The starting design was a helical minibinder, modelled against a rhodanese domain-containing protein.

Target: MTSSSAPVVVHPPGNDGGRRVQVDGEVLGVAYGVADLVEFLRRAGLEDAEQAVAADGGFIEWRGEGPGEWIA

Starting design: SEAERRRRERRRQLRRLRRIARRYGSRYDRHFRLVRRYILGFDYEGITEAQAELLEAMFLSARILAAAGKPEEVLERVFERRVRQIEAQ

Predicted complex (target, then binder):
């Protein structure tokens, strides 16, 4: 079964508006906005994490809603 | 020509991958043997663009998981899966 090549997967928002974030199938935690996701990536040492998330050049797979939609 | 464009693109991707591989080896020694075992031994000169994309994804995943404090067992599982994907290309 072919899986996405994107290393980061952001799931649809849950009941509280949080989105589960996985990296290659491993759950990192729940993000309640783009800022939380940027912080996950910044702690990993990703330079220009804010720009990388905004550009979304294929390293993040947004399931359900895109980066602007954090409402369940 | 198209062949020249492909060669330039491959060279650019190889330089990027080598920079990333050296960065991991120098900054995250706890995980260095894992990175070295599974991915630094590739012949980057002979990989395809699809393989290079998967390798870049592997490096990024490894950085994120290591920063999140995941144990080496988790990283090993991820690396094994990614290597299979790369080899299937």
């Amino acid at each position: 079964m072919t899986s996405s090549s994107a290393p980061v997967v952001v799931h649809p928002p849950g009941n509280d508006g949080g989105r589960r974030v996985q990296v290659d199938g491993e759950v990192l935690g729940v993000a309640y906005g783009v800022a939380d996701l940027v912080e996950f990536l910044r702690r990993a040492g990703l330079e220009d994490a804010e720009q990388a998330v905004a550009a979304d050049g294929g390293f993040i797979e947004w399931r359900g809603e895109g980066p602007g939609e954090w409402i369940a | 020509s198209e062949a020249e464009r492909r060669r330039r693109e491959r060279r650019r991707q190889l330089r990027r991958l080598r920079r990333i591989a050296r960065r991991y080896g120098s900054r995250y020694d706890r995980h260095f043997r894992l990175v070295r075992r599974y991915i630094l031994g590739f012949d980057y000169e002979g990989i395809t663009e699809a393989q290079a994309e998967l390798l870049e994804a592997m490096f990024l995943s490894a950085r994120i998981l290591a920063a999140a404090g995941k144990p080496e067992e988790v990283l090993e599982r991820v690396f094994e899966r990614r290597v299979r994907q790369i080899e299937a290309q």

The binder rested on its third and fourth helices. Its I64 sat in a hydrophobic patch formed by the target's V23, L28, L41 and A44, with binder L60 and L65 on either side. Nearby, binder S61 and R82 held target D24, and binder R77 paired with target E26. All the structures and binding effects here come from computation, and none was measured in a laboratory. Each trial applied swaps to the best design so far, called the reference, and was compared with it.

Trial 1 was Y24G+I64M, and its predicted effect was positive. Binder position 24, in the first helix, had no lasting contact before or after. M64 kept isoleucine's partners and also reached the target's V8 and F40, while binder R63 settled against target A44 and G45. A longer, flexible side chain plausibly filled the patch better, though the swaps were not tested apart. This became the reference.

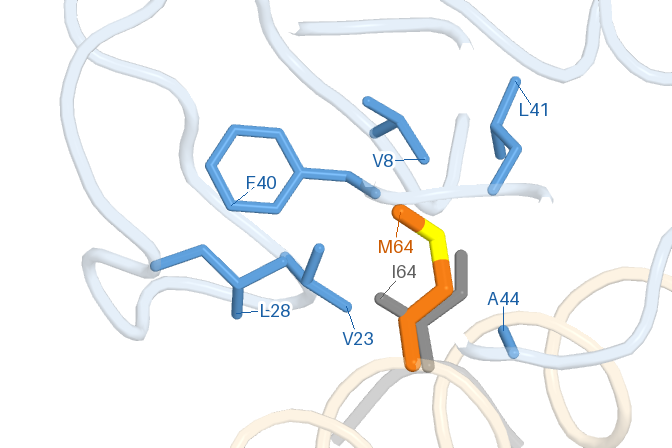
I64M among target V8, V23, L28, F40, L41 and A44, with the old side chain gray, the new one orange and target residues blue. The close-ups each come from a single predicted structure, whose polar contacts are dashed; only those that persist from model to model count as bonds in the text.

Trial 2, L54I+E56S+M64R, had a strongly negative predicted effect. No reliable pose emerged. Binder L54 had only grazed target S5, and E56 had no regular partner, so suspicion fell on M64R, which put a charge where methionine had lain among hydrophobic side chains.

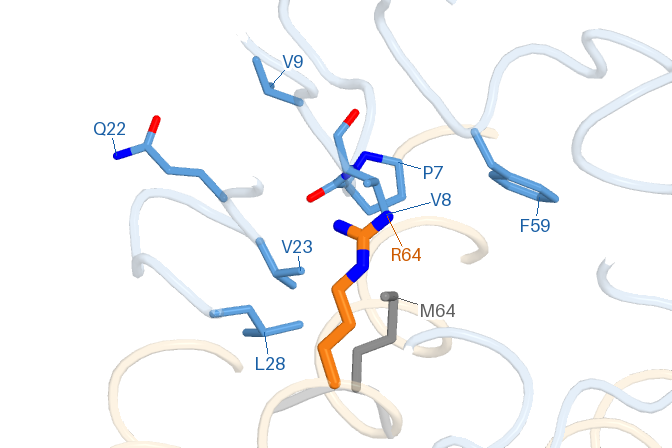
M64R laid onto the earlier design's pose, near target V8, V23 and L28.

For L54Y+S61M, in trial 3, the predicted effect was also strongly negative. The model could not place the binder with confidence. Methionine lacks the hydroxyl that let S61 hydrogen-bond to target D24, and both swaps added bulk to the third helix, so lost bonding or crowding could have been responsible.

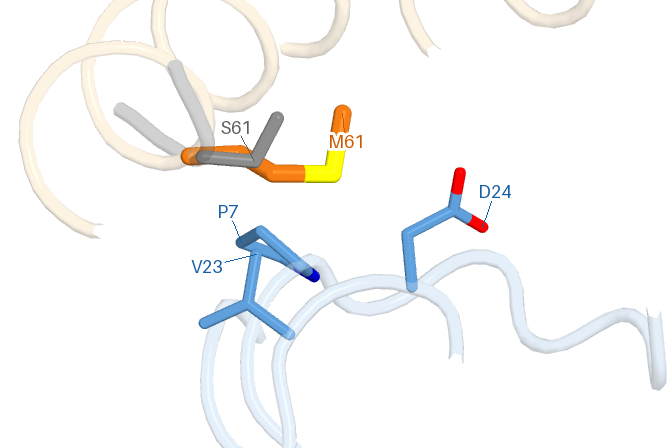
S61M beside target P7, V23 and D24.

Trial 4 tried A50E+M64L, with a negative predicted effect. Binder position 50 stayed clear of the target. L64 retained most of the patch but missed target V8, suggesting that methionine's reach mattered. New salt bridges, from binder R16 to target D48 and binder R81 to target D24, did not compensate.

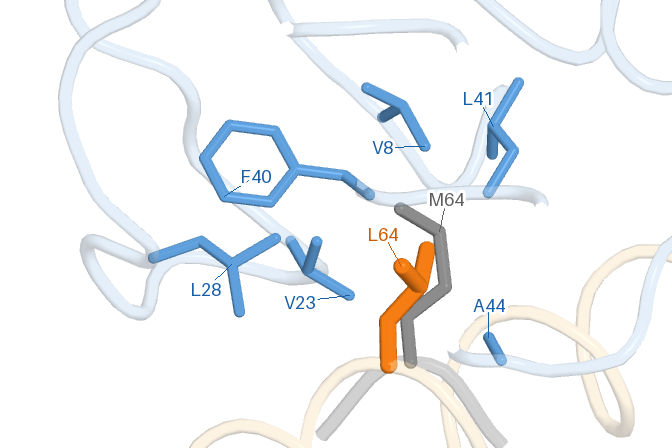
M64L among target V8, V23, L28, F40, L41 and A44.

The predicted effect of trial 5, A50I+R82W, was negative. Position 50 again made no lasting contact. In the fourth helix, R82 had formed a salt bridge with target D24 and a hydrogen bond to the backbone of target S5. Tryptophan still bonded to and leaned on D24, but offered neither the charge nor the link to S5. That probably cost more than binder R81 recovered by pairing with D24.

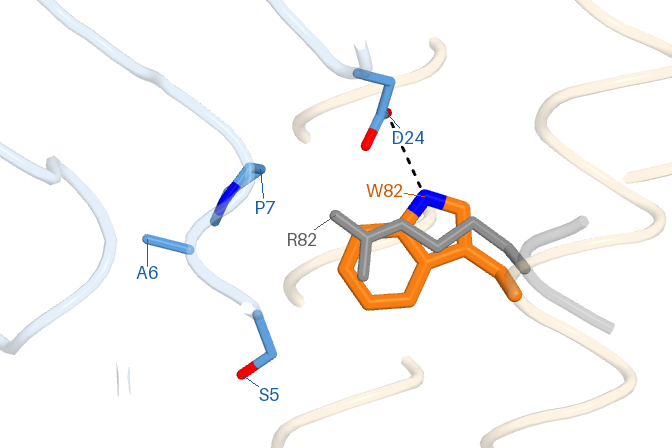
R82W beside target S5, A6, P7 and D24.

Trial 6 brought E2R+L54H and a positive predicted effect. Binder position 2 remained away from the interface. Where leucine had brushed target S5, H54 brushed both S4 and S5. A polar ring may suit those serines, but such faint contacts hardly explained the gain. Both swaps entered the reference.

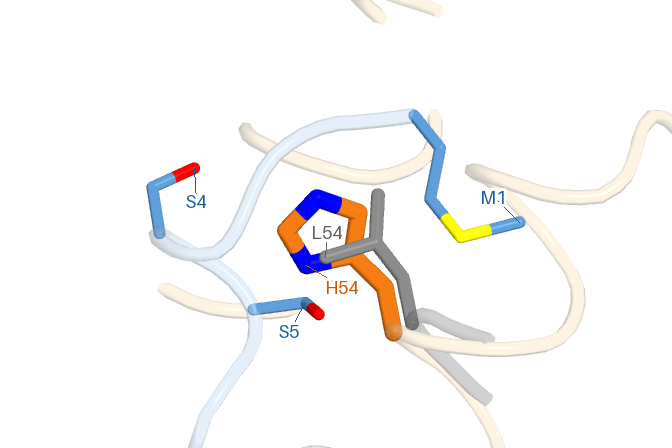
L54H near target M1, S4 and S5.

With A57Y+R82D, trial 7 gave a large negative predicted effect. No dependable pose was found. The small A57 had fitted against target P7, where tyrosine may have lacked room, and aspartate at binder position 82 would have faced the like charge of target D24.

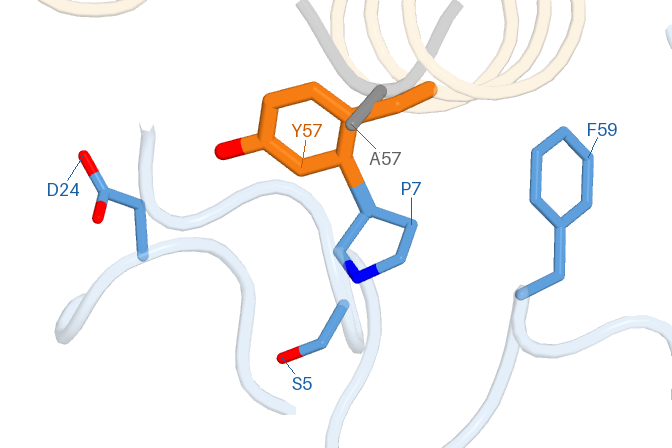
A57Y near target S5, P7, D24 and F59.

In trial 8, R6Y+H31F+L34E, the predicted effect was positive. None of these positions, in the binder's first two helices, held a steady target contact before or after. Elsewhere, binder R23 gained a hydrogen bond to the backbone of target R43, and binder R63 lost its bond to target G45. Any benefit was presumably indirect, perhaps through the binder's own packing. All three swaps were carried forward.

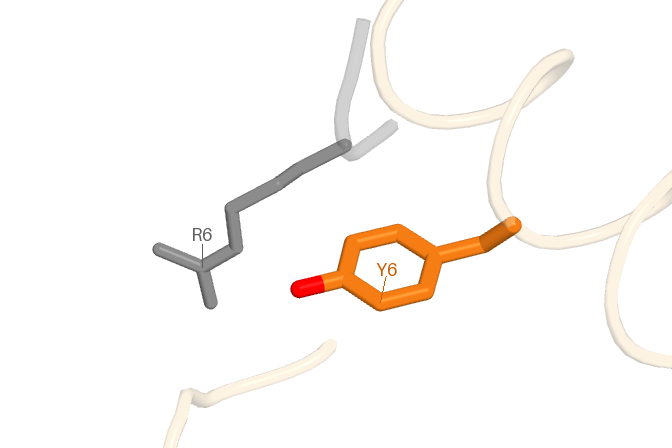
R6Y with the old binder laid onto the new pose and no target residue close enough to draw.

Trial 9, E53D+R81N, had an essentially neutral predicted effect. Binder position 53 traded a faint touch on target S5 for packing on M1. N81 gave up arginine's hydrogen bond to the backbone of target D24, so that bond seemed dispensable, unless the changes offset each other. The reference stood.

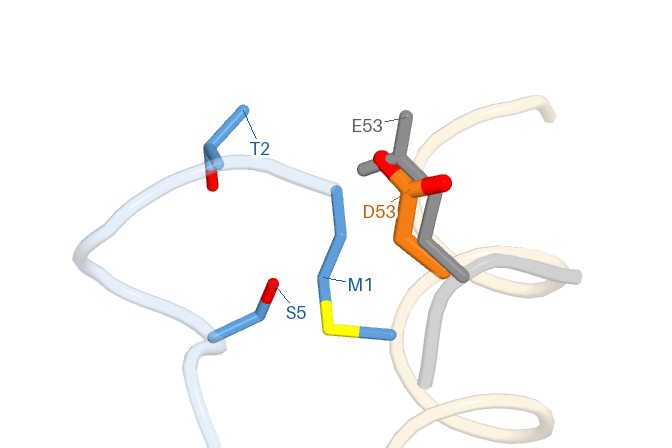
E53D near target M1, T2 and S5.

R33D+E53K+M64L followed in trial 10, and the predicted effect was negative. Binder position 33 stayed off the target, and position 53 still only skimmed target S5. L64 picked up target L28 but lost V8 and F40, while binder S61 stopped packing on target D24. Leucine had again fallen short of V8, which strengthened the case for methionine.

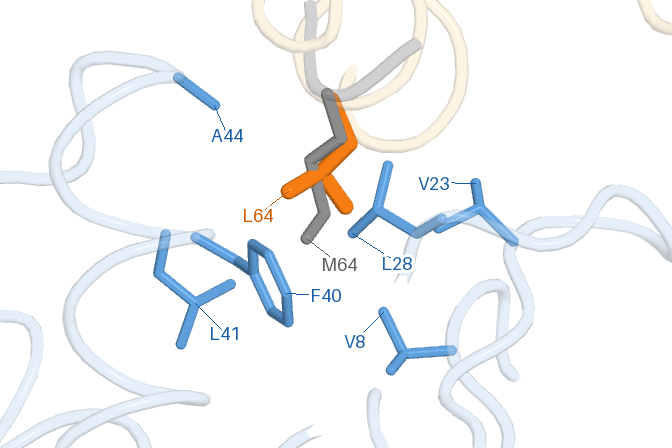
M64L among target V8, V23, L28, F40, L41 and A44.

Trial 11 combined I20V+S61V+L65A, for a strongly negative predicted effect. The binder had no trustworthy placement. I20 had lain against target A44, and L65 against target V23 and E26; both became smaller. Valine at position 61 also removed the hydroxyl serving target D24. Any of these losses could have contributed.

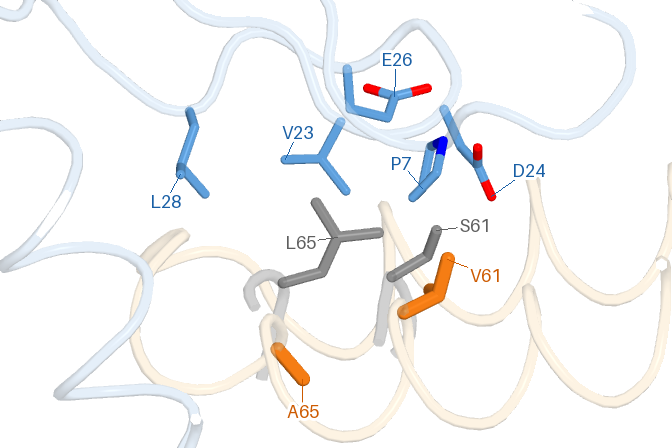
S61V+L65A laid onto the earlier design's pose, near target V23, D24 and E26.

The predicted effect was sharply negative for trial 12, E53R+L60Y+K70R. Binder position 53 kept its slight touch on target S5. Y60 added target P7 and L46 to leucine's contact with F59. In the binder's loop, R70 exchanged lysine's hydrogen bond to the backbone of target V27 for a salt bridge with E26 and packing on L28. Binder R63 stopped packing on target A44, so the larger residues may have disturbed the fit despite their added contacts.

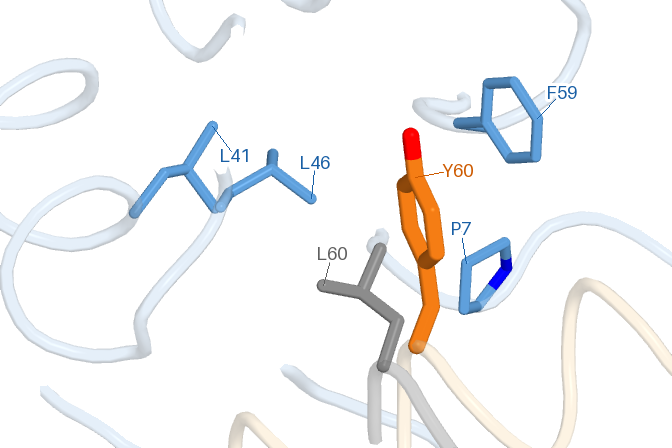
L60Y among target P7, L41, L46 and F59.

Trial 13 was H54F+L65F, whose predicted effect was large and negative. F54 lost the contact with target S5, on which histidine packed in the reference. F65 kept target V23 and E26 and added L28, but binder A57 and S61 no longer packed on target P7 and D24, and binder R23 lost its bond to target R43. The bulkier rings may have unseated the third helix.

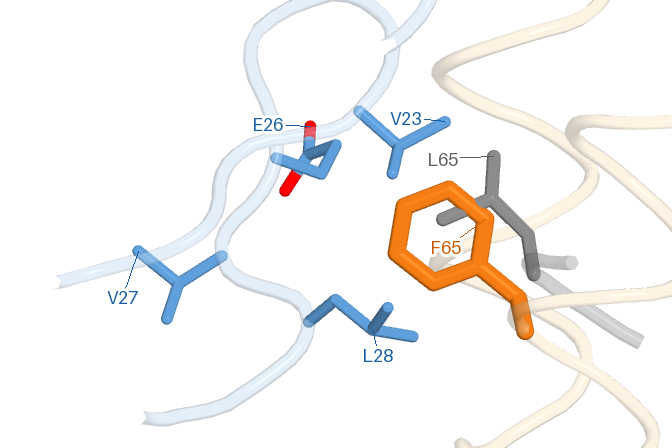
L65F against target V23, E26, V27 and L28.

R23N+R82M made up trial 14, with a strongly negative predicted effect. Neither new residue held the target: the binder lost R23's backbone bond to target R43 and R82's links to target S5 and D24. Binder S61 let go of D24 too. Although binder R81 formed a salt bridge there, it apparently could not replace that network.

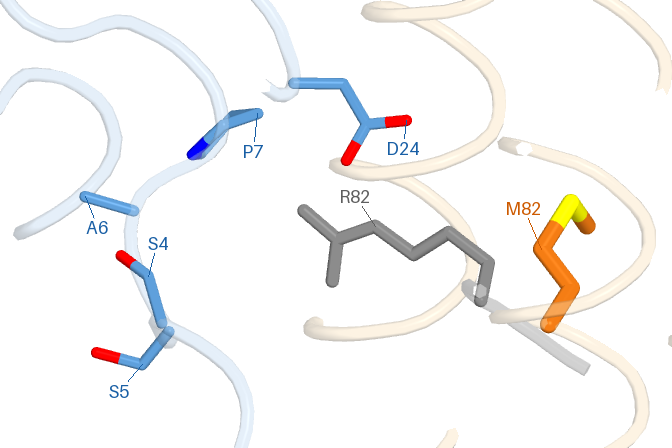
R82M near target S5, A6, P7 and D24.

For trial 15, H54L+E80R, the predicted effect was about neutral. Restoring leucine reduced the packing on target S5 to a graze, and binder position 80 had no steady partner either way. This cast doubt on histidine as the source of the gain in trial 6. The reference was kept.

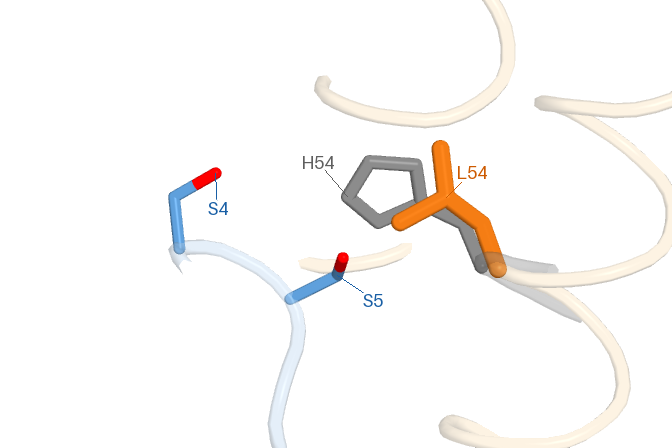
H54L near target S4 and S5.

Trial 16 introduced A68W+K70Y, and the predicted effect was strongly negative. Alanine had touched only target L28, whereas W68 also bonded to its backbone and reached F40 and R43. Y70 kept the bond to target V27 and leaned on E26 and L28. Yet binder I20 and R63 both lost their packing on target A44, as if the rings had propped that side open.

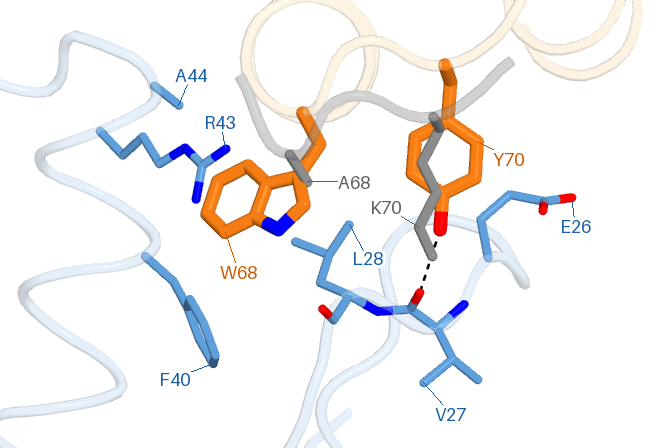
A68W+K70Y beside target E26, V27, L28, F40, R43 and A44.

In trial 17, R63E+K70Y produced a large negative predicted effect. E63 still touched target A44, but glutamate could not donate arginine's hydrogen bond to its backbone. Y70 again held target V27 and lay on E26. The pose shifted, separating binder R23 from target R43 and binder R77 from target E26. The two swaps' shares in this remained unresolved.

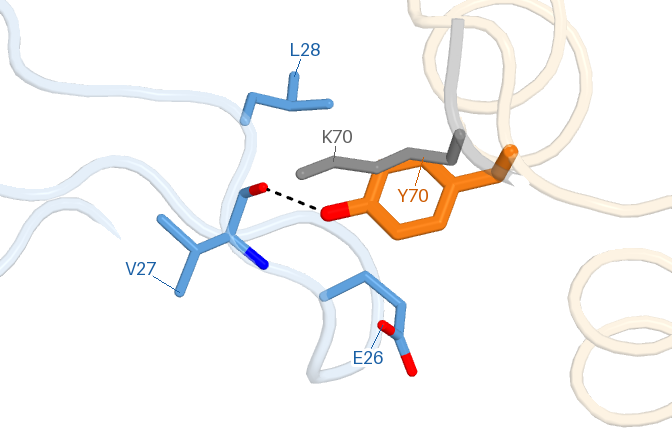
K70Y beside target E26, V27 and L28.

Trial 18, I20S+A68E+R82K, came out with a strongly negative predicted effect. No convincing pose was obtained. Serine replaced a hydrophobic contact with target A44, and glutamate brought a charge beside target L28. Lysine kept position 82 positive but lacked arginine's branched bonding group, so any of the three could have mattered.

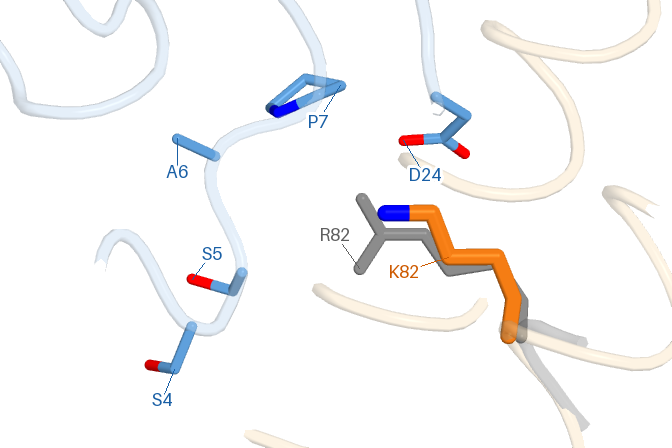
R82K laid onto the earlier design's pose, near target S5, P7 and D24.

The best design was therefore the reference from trial 8, carrying E2R+R6Y+Y24G+H31F+L34E+L54H+I64M. It had a confidently modelled interface and a large positive predicted effect relative to the start.

Final design: SRAERYRRERRRQLRRLRRIARRGGSRYDRFFREVRRYILGFDYEGITEAQAEHLEAMFLSARMLAAAGKPEEVLERVFERRVRQIEAQ

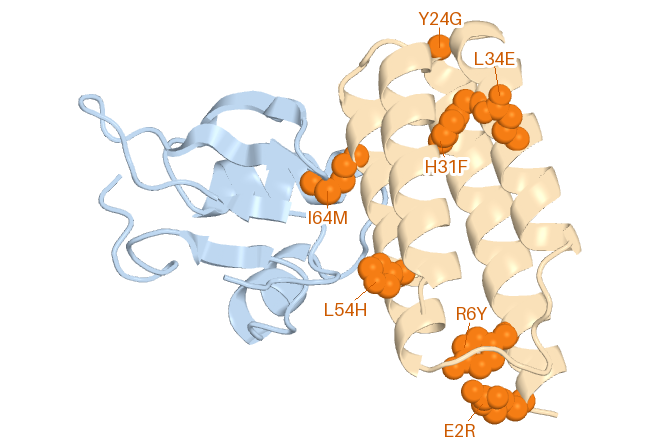
The whole final complex, with the target pale blue, the binder pale orange and side chains that differ from the start as orange spheres.

Since swaps always came in groups, the lessons for individual positions remained inferences. The predictions favored a long, flexible, hydrophobic residue at binder position 64, with methionine reaching the target's V8, V23, F40, L41 and A44. Around it they favored aliphatic binder residues I20, L60 and L65, and small ones at A57 and A68. At target D24, they favored the binder's small hydroxyl-bearing S61 together with R82, which also held target S5. The binder's R23, R63 and K70 supplied hydrogen bonds to the target's backbone, and its R77 paired with target E26, while its positions 53, 54 and 81 tolerated some change.

The predictions disfavored charge in the hydrophobic patch, loss of the partners of target D24, and aromatic rings at binder positions 57, 60, 65, 68 and 70. Designs with those rings fared poorly even when they added contacts, which suggested that keeping the helices closely seated mattered more than touching more of the target.